The target is dCTP deaminase, dUMP-forming.

Target sequence: MILSGKQIKDSLGKDIVIEPFNEKQINPNSYNLKLHNELLVYDEEVLDMKKPNKTKKLIIPEEGIVLEPRKLYLGRTLEYTETDKYVPMLEGRSSIGRLGVFIHVTAGFGDVGFKGYWTLEIFCVEPIRIYSGVEICQIYYHDVGGDYEKYSSGKYQNNKGIQPSLLYKDFIN

Starting minibinder: GYDFDLYQDYEDALFAAAMRGDMEAIREILEAFLRNPKMANPIFRSEMRRQAAEYLRILEAHQ

Predicted starting complex, target first:
């Protein structure tokens, strides 16, 4: 079952960490997460799966930055999150999607026990000005109660690629 | 059970199709996902349906 916004708030400091936390970001069944001011873009004409690809860092200024369409940007959430009990999931907010912006999360999705900042894959279909601190995506939590936890014990042992530090290092290099 | 690795493979394929603007591929990937018995978990199915619908809606609105 998906936790309500009230259940997310009641779980803070127990089974869920969201830092910083702002009560105004709570939705009925999720919590909005903000965009940090740092972006990475790949600095290669052709990406190669077998090589580290060069990246260039961008900082979103106070007046915002215009994203180029059909270009992949990597960002991260402003907020740090933890959960030892729930399966966290992220999606772009519908308001952001209506502006032609796709938000995808490769690392940390669906893994219980994820800790850290979320790396966001950001793509737009038309030029758009974005700002640091915009509530760009939302997080929601599945309760993995009794029977599912027993069958998913292999998932904890497999540690299925919640690797924010490894993924983050690839973006820096 | 839960096969998050396989779920993530479908999700990554779906996002790649969205980045190409390939609406037919999005529909085909969703259909293949829903036919896969390893993806019978209702949470996975609900989330994949919702995500595919959102990508299609965005692409249709910005043609």
């Amino acid at each position: 079952m998906i936790l309500s916004g009230k259940q997310i708030k009641d779980s803070l400091g127990k089974d869920i960490v969201i830092e910083p936390f702002n009560e105004k970001q709570i939705n009925p069944n999720s919590y909005n997460l903000k965009l940090h001011n740092e972006l990475l873009v790949y600095d290669e004409e052709v990406l190669d799966m077998k090589k580290p690809n060069k990246t260039k860092k961008l900082i979103i200024p106070e007046e915002g930055i215009v994203l180029e369409p059909r270009k992949l940007y990597l960002g991260r959430t402003l907020e740090y999150t933890e959960t030892d009990k729930y399966v966290p999931m992220l999606e772009g907010r519908s308001s952001i999607g209506r502006l032609g912006v796709f938000i995808h999360v490769t690392a940390g999705f669906g893994d219980v026990g994820f800790k850290g900042y979320w790396t966001l894959e950001i793509f737009c279909v038309e030029p758009i000005r974005i700002y640091s601190g915009v509530e760009i995506c939302q997080i929601y939590y599945h309760d993995v109660g009794g029977d599912y936890e027993k069958y998913s014990s292999g998932k904890y042992q497999n540690n299925k690629g919640i690797q924010p530090s490894l993924l983050y290092k690839d973006f820096i290099n | 059970g839960y096969d998050f690795d396989l779920y993530q493979d479908y999700e990554d394929a779906l996002f790649a199709a969205a980045m190409r603007g390939d609406m037919e591929a999005i529909r085909e990937i969703l259909e293949a996902f829903l036919r896969n018995p390893k993806m019978a978990n209702p949470i996975f199915r609900s989330e994949m349906r919702r995500q595919a619908a959102e990508y299609l809606r965005i692409l249709e609105a910005h043609q």

All the structures and binding outcomes here are computed predictions, and none is a measurement.

## Step 1: Q8D and E47F

Binder residues Q8 and E47 sit in helices 1 and 3. Their contacts are unknown, since the starting design cannot be placed reliably on the target. Do Q8D and E47F reduce binding?

Result: No, they increase predicted binding, and this becomes the running best. F47 rests against target M89, L90, E91, F109 and Y140, while D8 just grazes F109. An aromatic ring probably suits this largely hydrophobic patch better than a glutamate, though neither substitution is tested alone.

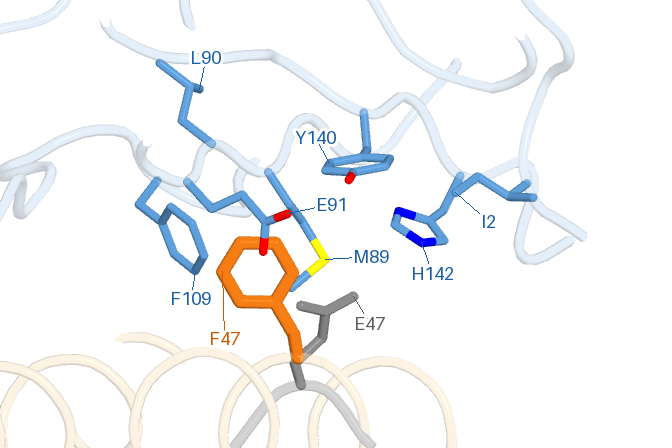
E47F near target M89, E91, F109 and Y140, with the old side chain gray, the new one orange and target residues blue. Here and below, any dashes link polar atoms that lie close in one sampled model; some don't hold up in repeat predictions, and the text doesn't count them.

## Step 2: F4N and A18F

The binder's loop residue F4 contacts target V87, G110 and Y148, and A18 in helix 1 meets target F102. Is the pair F4N and A18F affinity-enhancing, affinity-reducing or affinity-neutral?

Result: Strongly affinity-reducing in the prediction, so both are dropped. No reliable binding arrangement remains. Losing a ring at position 4, crowding position 18, or both could be responsible.

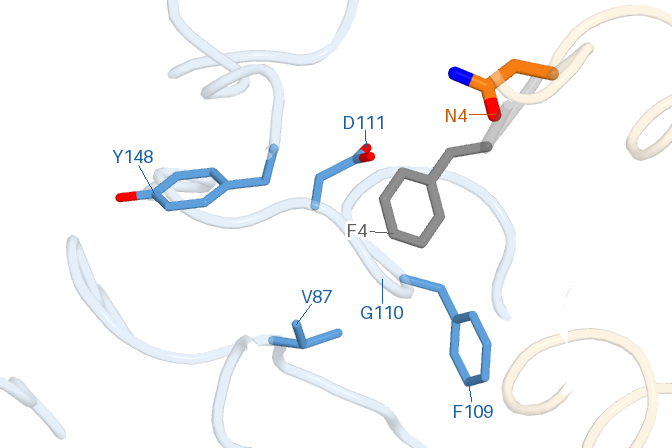
F4N beside target V87, G110 and Y148.

## Step 3: N41D

N41, in a binder loop, only brushes target Y148. What is the predicted effect of N41D on binding?

Result: Positive, and N41D joins the running best. D41 hydrogen bonds to target H142, perhaps because a carboxylate is a stronger acceptor than an amide. Nearby, binder I43 gains contact with target I2 and M89, and binder F44 with target H142.

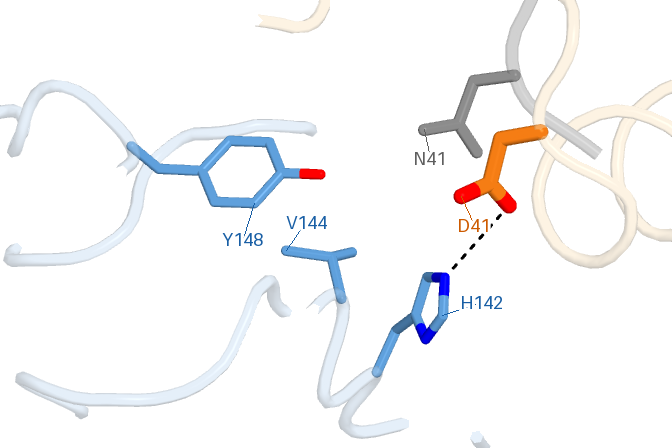
N41D with target H142, V144 and Y148.

## Step 4: I43L

I43, in the binder's helix 3, lies against target I2, M89 and H142. What does I43L do to binding?

Result: It weakens predicted binding, so isoleucine stays. L43 keeps M89 and H142 but loses I2. Binder F4, F44 and R57 also part from target V87, H142 and R98, respectively. The two side chains are equally large, so the different branching may shift the fit.

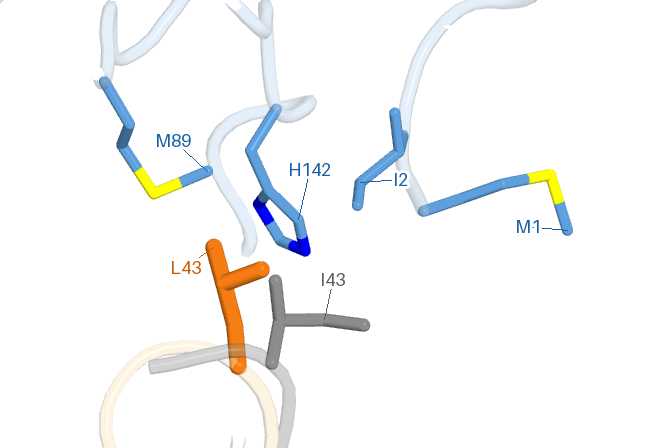
I43L among target I2, M89 and H142.

## Step 5: E11H

E11, in the binder's helix 1, contacts target H104. Would E11H be a step backward?

Result: No, more like standing still: predicted binding is about the same, and the running best keeps E11. H11 touches target F109 as well as H104, but the added contact brings no clear benefit.

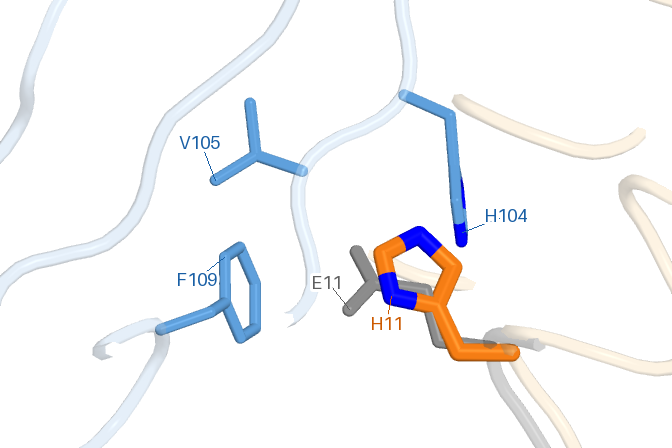
E11H next to target H104, V105 and F109.

## Step 6: Y7R, E11H, A16R and Q51I

The binder's loop residue Y7 leans on target F109, and E11 on target H104. A16 in helix 1 has no lasting contact, and Q51 in helix 3 skims target L90. Do Y7R, E11H, A16R and Q51I together reduce binding?

Result: No, they increase predicted binding, and all four carry forward. R7 stays against target F109 and hydrogen bonds to its backbone. H11 hydrogen bonds to target H104 and touches F109. R16 has no steady partner, and I51 grazes target E91.

Elsewhere, binder F15 reaches target F123 and binder M19 reaches target L72. Binder F4 and I43 lose some contacts, and D12 approaches the target's like-charged E121. The new hydrogen bonds and hydrophobic contacts plausibly outweigh those costs, but no single substitution can take the credit.

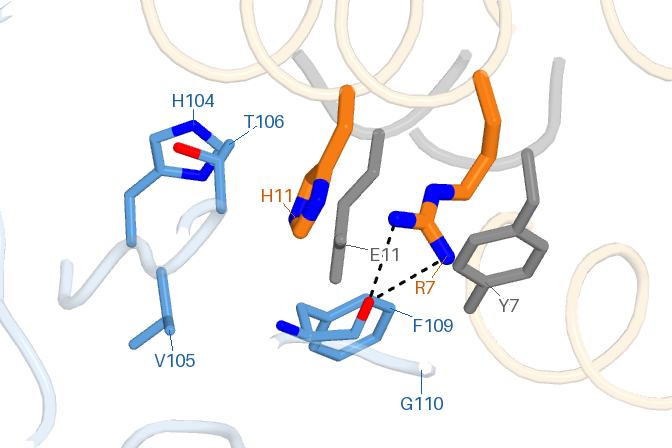
E11H and Y7R with target H104, F109 and G110.

## Step 7: H11P, M19L, F47W and Y55L

In the binder's helix 1, H11 engages target H104 and F109, and M19 meets target L72 and F123. In helix 3, F47 contacts target M89 and F109, and Y55 contacts target F102. Is the set H11P, M19L, F47W and Y55L affinity-enhancing, affinity-reducing or affinity-neutral?

Result: Predicted to be severely affinity-reducing, and discarded. The binder can no longer be placed with confidence. Proline is a natural suspect, as it disrupts helices and cannot make histidine's hydrogen bond, but the other three also alter interface residues.

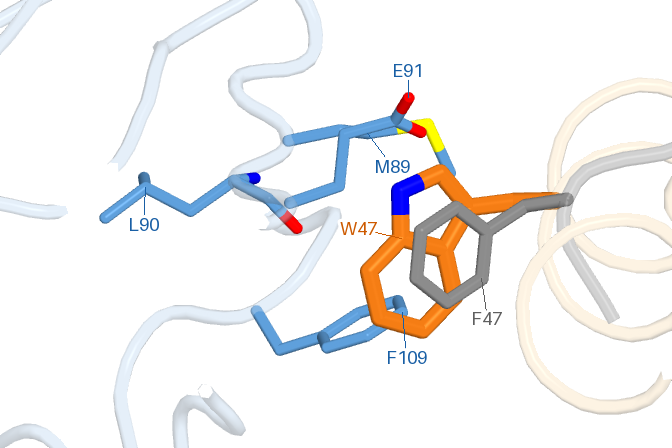
F47W near target M89, L90, E91 and F109.

## Step 8: E54L

E54, in the binder's helix 3, makes only glancing contact with target S94 and G97. How is E54L expected to affect binding?

Result: Negatively, so it is not kept. L54 finds no lasting partner, and binder R7 loses its packing against target F109. This spot may suit a polar side chain better than a greasy one.

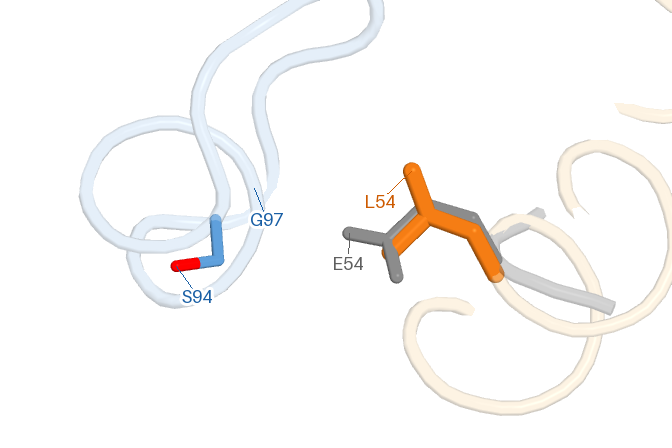
E54L beside target S94 and G97.

## Step 9: F33L

F33, in the binder's helix 2, has no regular contact with the target. What does F33L do to binding?

Result: It greatly weakens predicted binding, and the running best stands. The variant has no dependable placement on the target, a result the contacts do not explain.

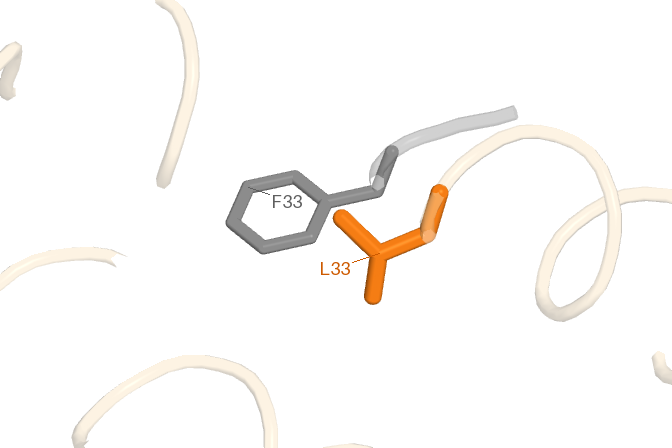
F33L laid onto the earlier design's pose, with no target residue close enough to draw.

## Step 10: D5Q, R7G, M19N and Y55I

The binder's loop residue D5 forms a salt bridge with target K155, and R7 holds target F109. Binder M19 touches target L72 and F123, and binder Y55 touches target F102. Would D5Q, R7G, M19N and Y55I set the binder back?

Result: Yes, predicted binding worsens sharply, and none is kept. No convincing complex emerges. Glycine removes a contacting side chain and asparagine brings a polar group to a hydrophobic patch, so several losses may add up.

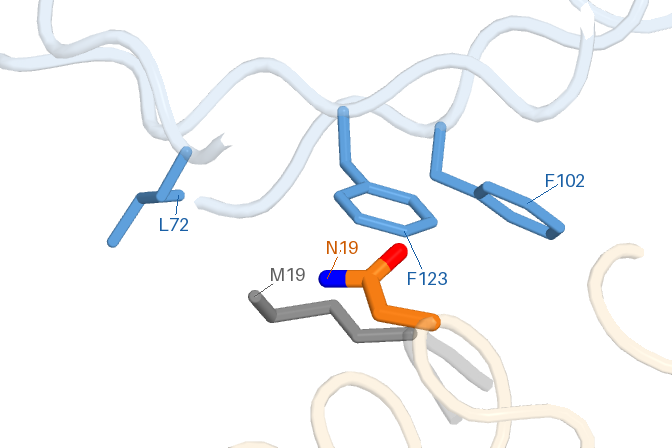
M19N laid onto the earlier design's pose, near target L72, F102 and F123.

## Step 11: E54Q

Binder E54 still only skims target S94 and G97. Does E54Q reduce binding?

Result: No, it increases predicted binding and enters the running best. Q54 hydrogen bonds to the backbone of target G92. Glutamine's side chain can donate a hydrogen bond, unlike charged glutamate or leucine, which may explain why it outperforms both.

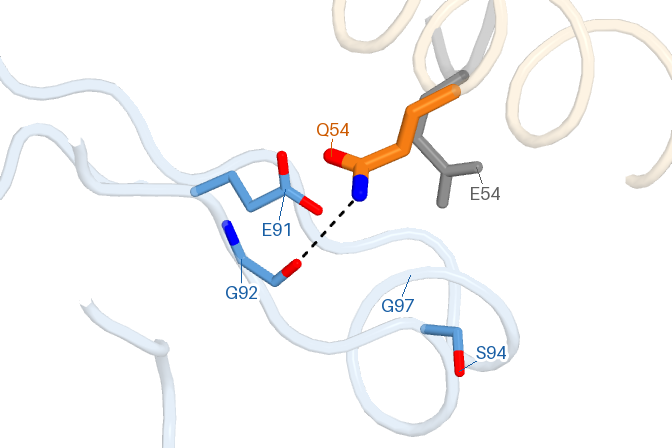
E54Q with target E91, G92, S94 and G97.

## Step 12: I43L in a new setting

Binder I43 now contacts target M89, H142 and Y151. Is I43L affinity-enhancing, affinity-reducing or affinity-neutral here?

Result: Affinity-reducing in the model, so I43 remains. L43 trades target Y151 for V87, again suggesting that shape matters alongside hydrophobicity.

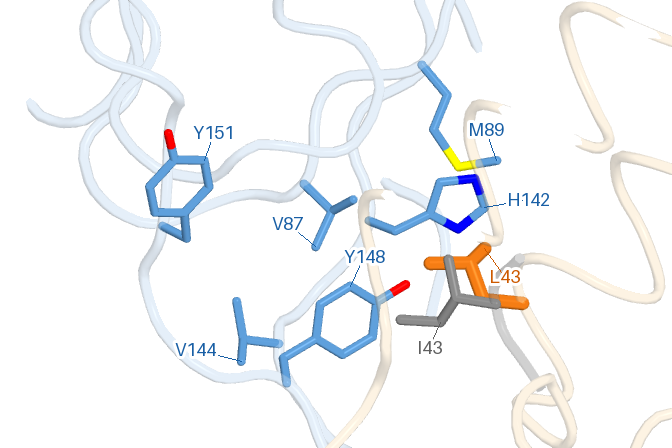
I43L among target V87, M89, H142 and Y151.

## Step 13: M39I

M39 lies in a binder loop without a steady target partner. What is the predicted effect of M39I?

Result: Negative, by a wide margin, and it is dropped. I39 has no steady partner either. Binder F4 loses target Y151 and S153, and binder D5 loses its salt bridge to target K155. Meanwhile binder R7 bridges to target D111, and binder D8 and H11 reach target A107 and G108, respectively. The effect seems indirect, perhaps through the loop's shape.

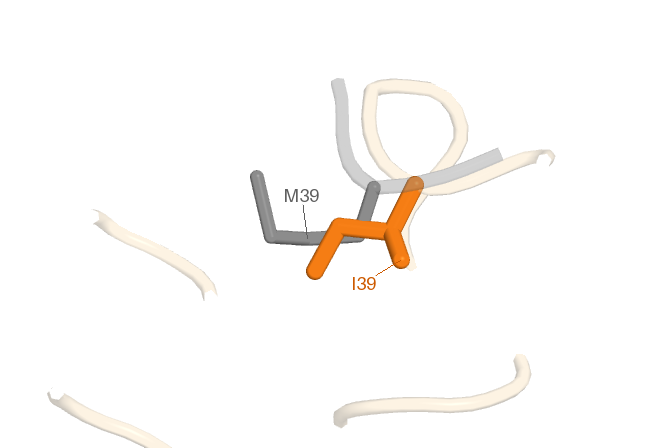
M39I, with no target residue close enough to draw.

## Step 14: I43L and R57E

In the binder's helix 3, I43 meets target M89, H142 and Y151, while R57 now has no lasting contact. What do I43L and R57E do to binding?

Result: They weaken predicted binding greatly, and neither is kept. L43 retains only target H142, and E57 has no steady partner. Binder F4, D5 and R7 change contacts as in step 13. Poorer packing and the charge reversal could both contribute.

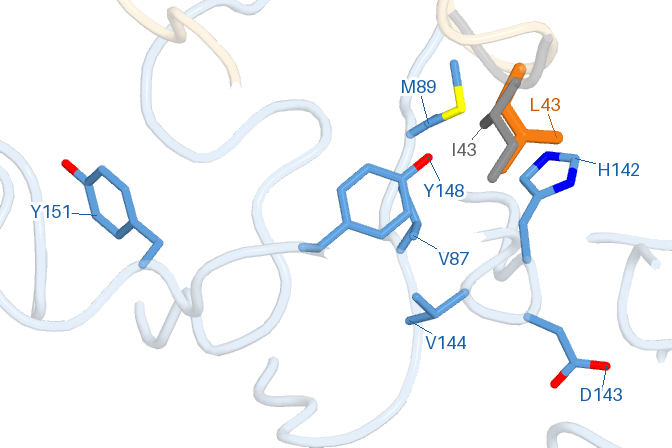
I43L near target M89, H142 and Y151.

## Step 15: A18V

Binder A18 sits against target F102. Would A18V be a step backward?

Result: Yes, predicted binding is far worse, so alanine stays. V18 still touches F102, and the same shifts at binder F4, D5 and R7 recur. Valine may be too bulky here, consistent with the A18F variant, and it also favors helices less than alanine does.

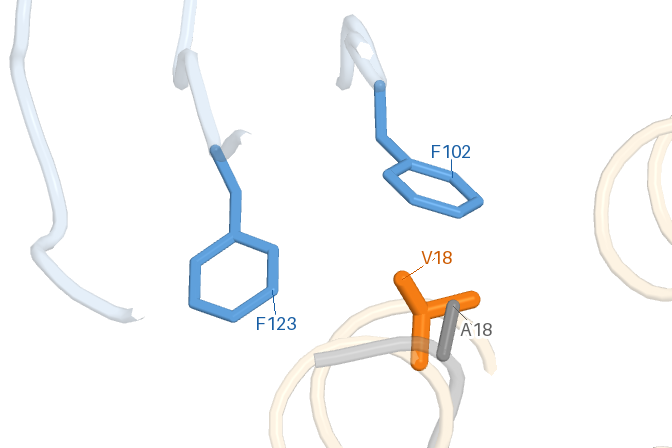
A18V beside target F102 and F123.

## Step 16: M23K, F33S, L34E and I43L

The binder's M23, F33 and L34, all in helix 2, lack steady target contacts, while I43 touches target M89, H142 and Y151. Do M23K, F33S, L34E and I43L reduce binding?

Result: No, they increase predicted binding, and all four are kept. L43 contacts target V87, M89, F109 and H142, while the three helix 2 residues remain unengaged. Binder D8 gains target A107, and binder H11 and F47 gain target G108. The F4 and D5 contacts lost in steps 13 to 15 vanish here too, so their loss alone is unlikely to explain those setbacks.

A more polar helix 2 may change how the binder settles, but the contacts do not show why F33S is tolerated here when F33L alone is not. Nor can I43L claim the gain, having lost twice on its own.

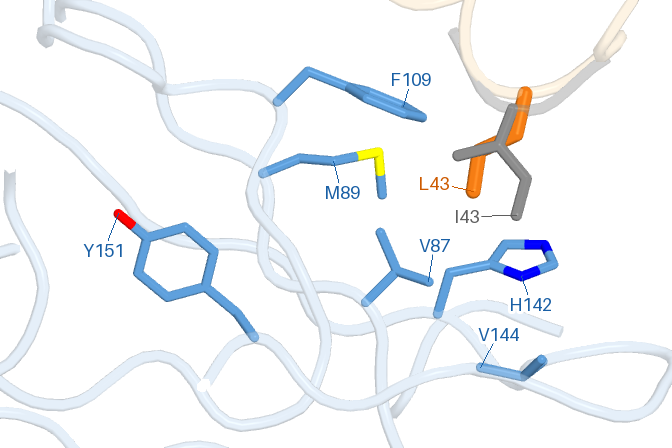
I43L with target V87, M89, F109 and H142.

## The final design

The step 16 design is the overall best, with far better predicted binding than the start and a confidently modelled interface. It carries Y7R, Q8D, E11H, A16R, M23K, F33S, L34E, N41D, I43L, E47F, Q51I and E54Q.

Final sequence: GYDFDLRDDYHDALFRAAMRGDKEAIREILEASERNPKMADPLFRSFMRRIAAQYLRILEAHQ

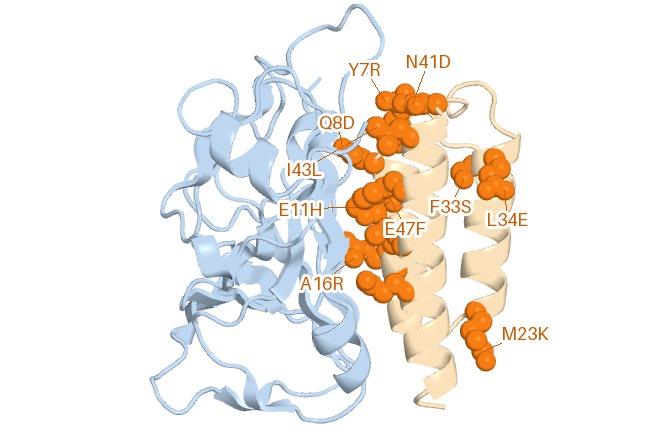
The final complex, with the target pale blue, the binder pale orange and side chains that differ from the start as orange spheres.

## What this target wants

The predictions favor hydrophobic coverage of two patches. Binder F15, A18, M19, Y55, I58 and L59 cover the one formed by target L72, F102 and F123, with small alanine preferred at position 18. Binder L43, F44 and F47 cover the one around target M89 and F109. Position 47 does well with phenylalanine, while the choice between isoleucine and leucine at 43 may depend on the surrounding sequence.

Around these patches, the favored design supplies polar partners. Binder H11 and D12 hydrogen bond to target H104, and binder R16 and R50 form salt bridges with target E121 and E91, respectively. Binder Q54 and Y55 hydrogen bond to the target backbone at G92 and I103. Glutamine at 54 and aspartate at 41 each improve predicted binding alone, although D41's hydrogen bond is not part of the final interface.

The predictions argue against a larger residue at binder position 18, leucine at 54, and combinations that disturb positions 19 and 55 along with other interface residues. Even mild substitutions outside the interface, such as F33L and M39I, can cost a great deal of predicted binding.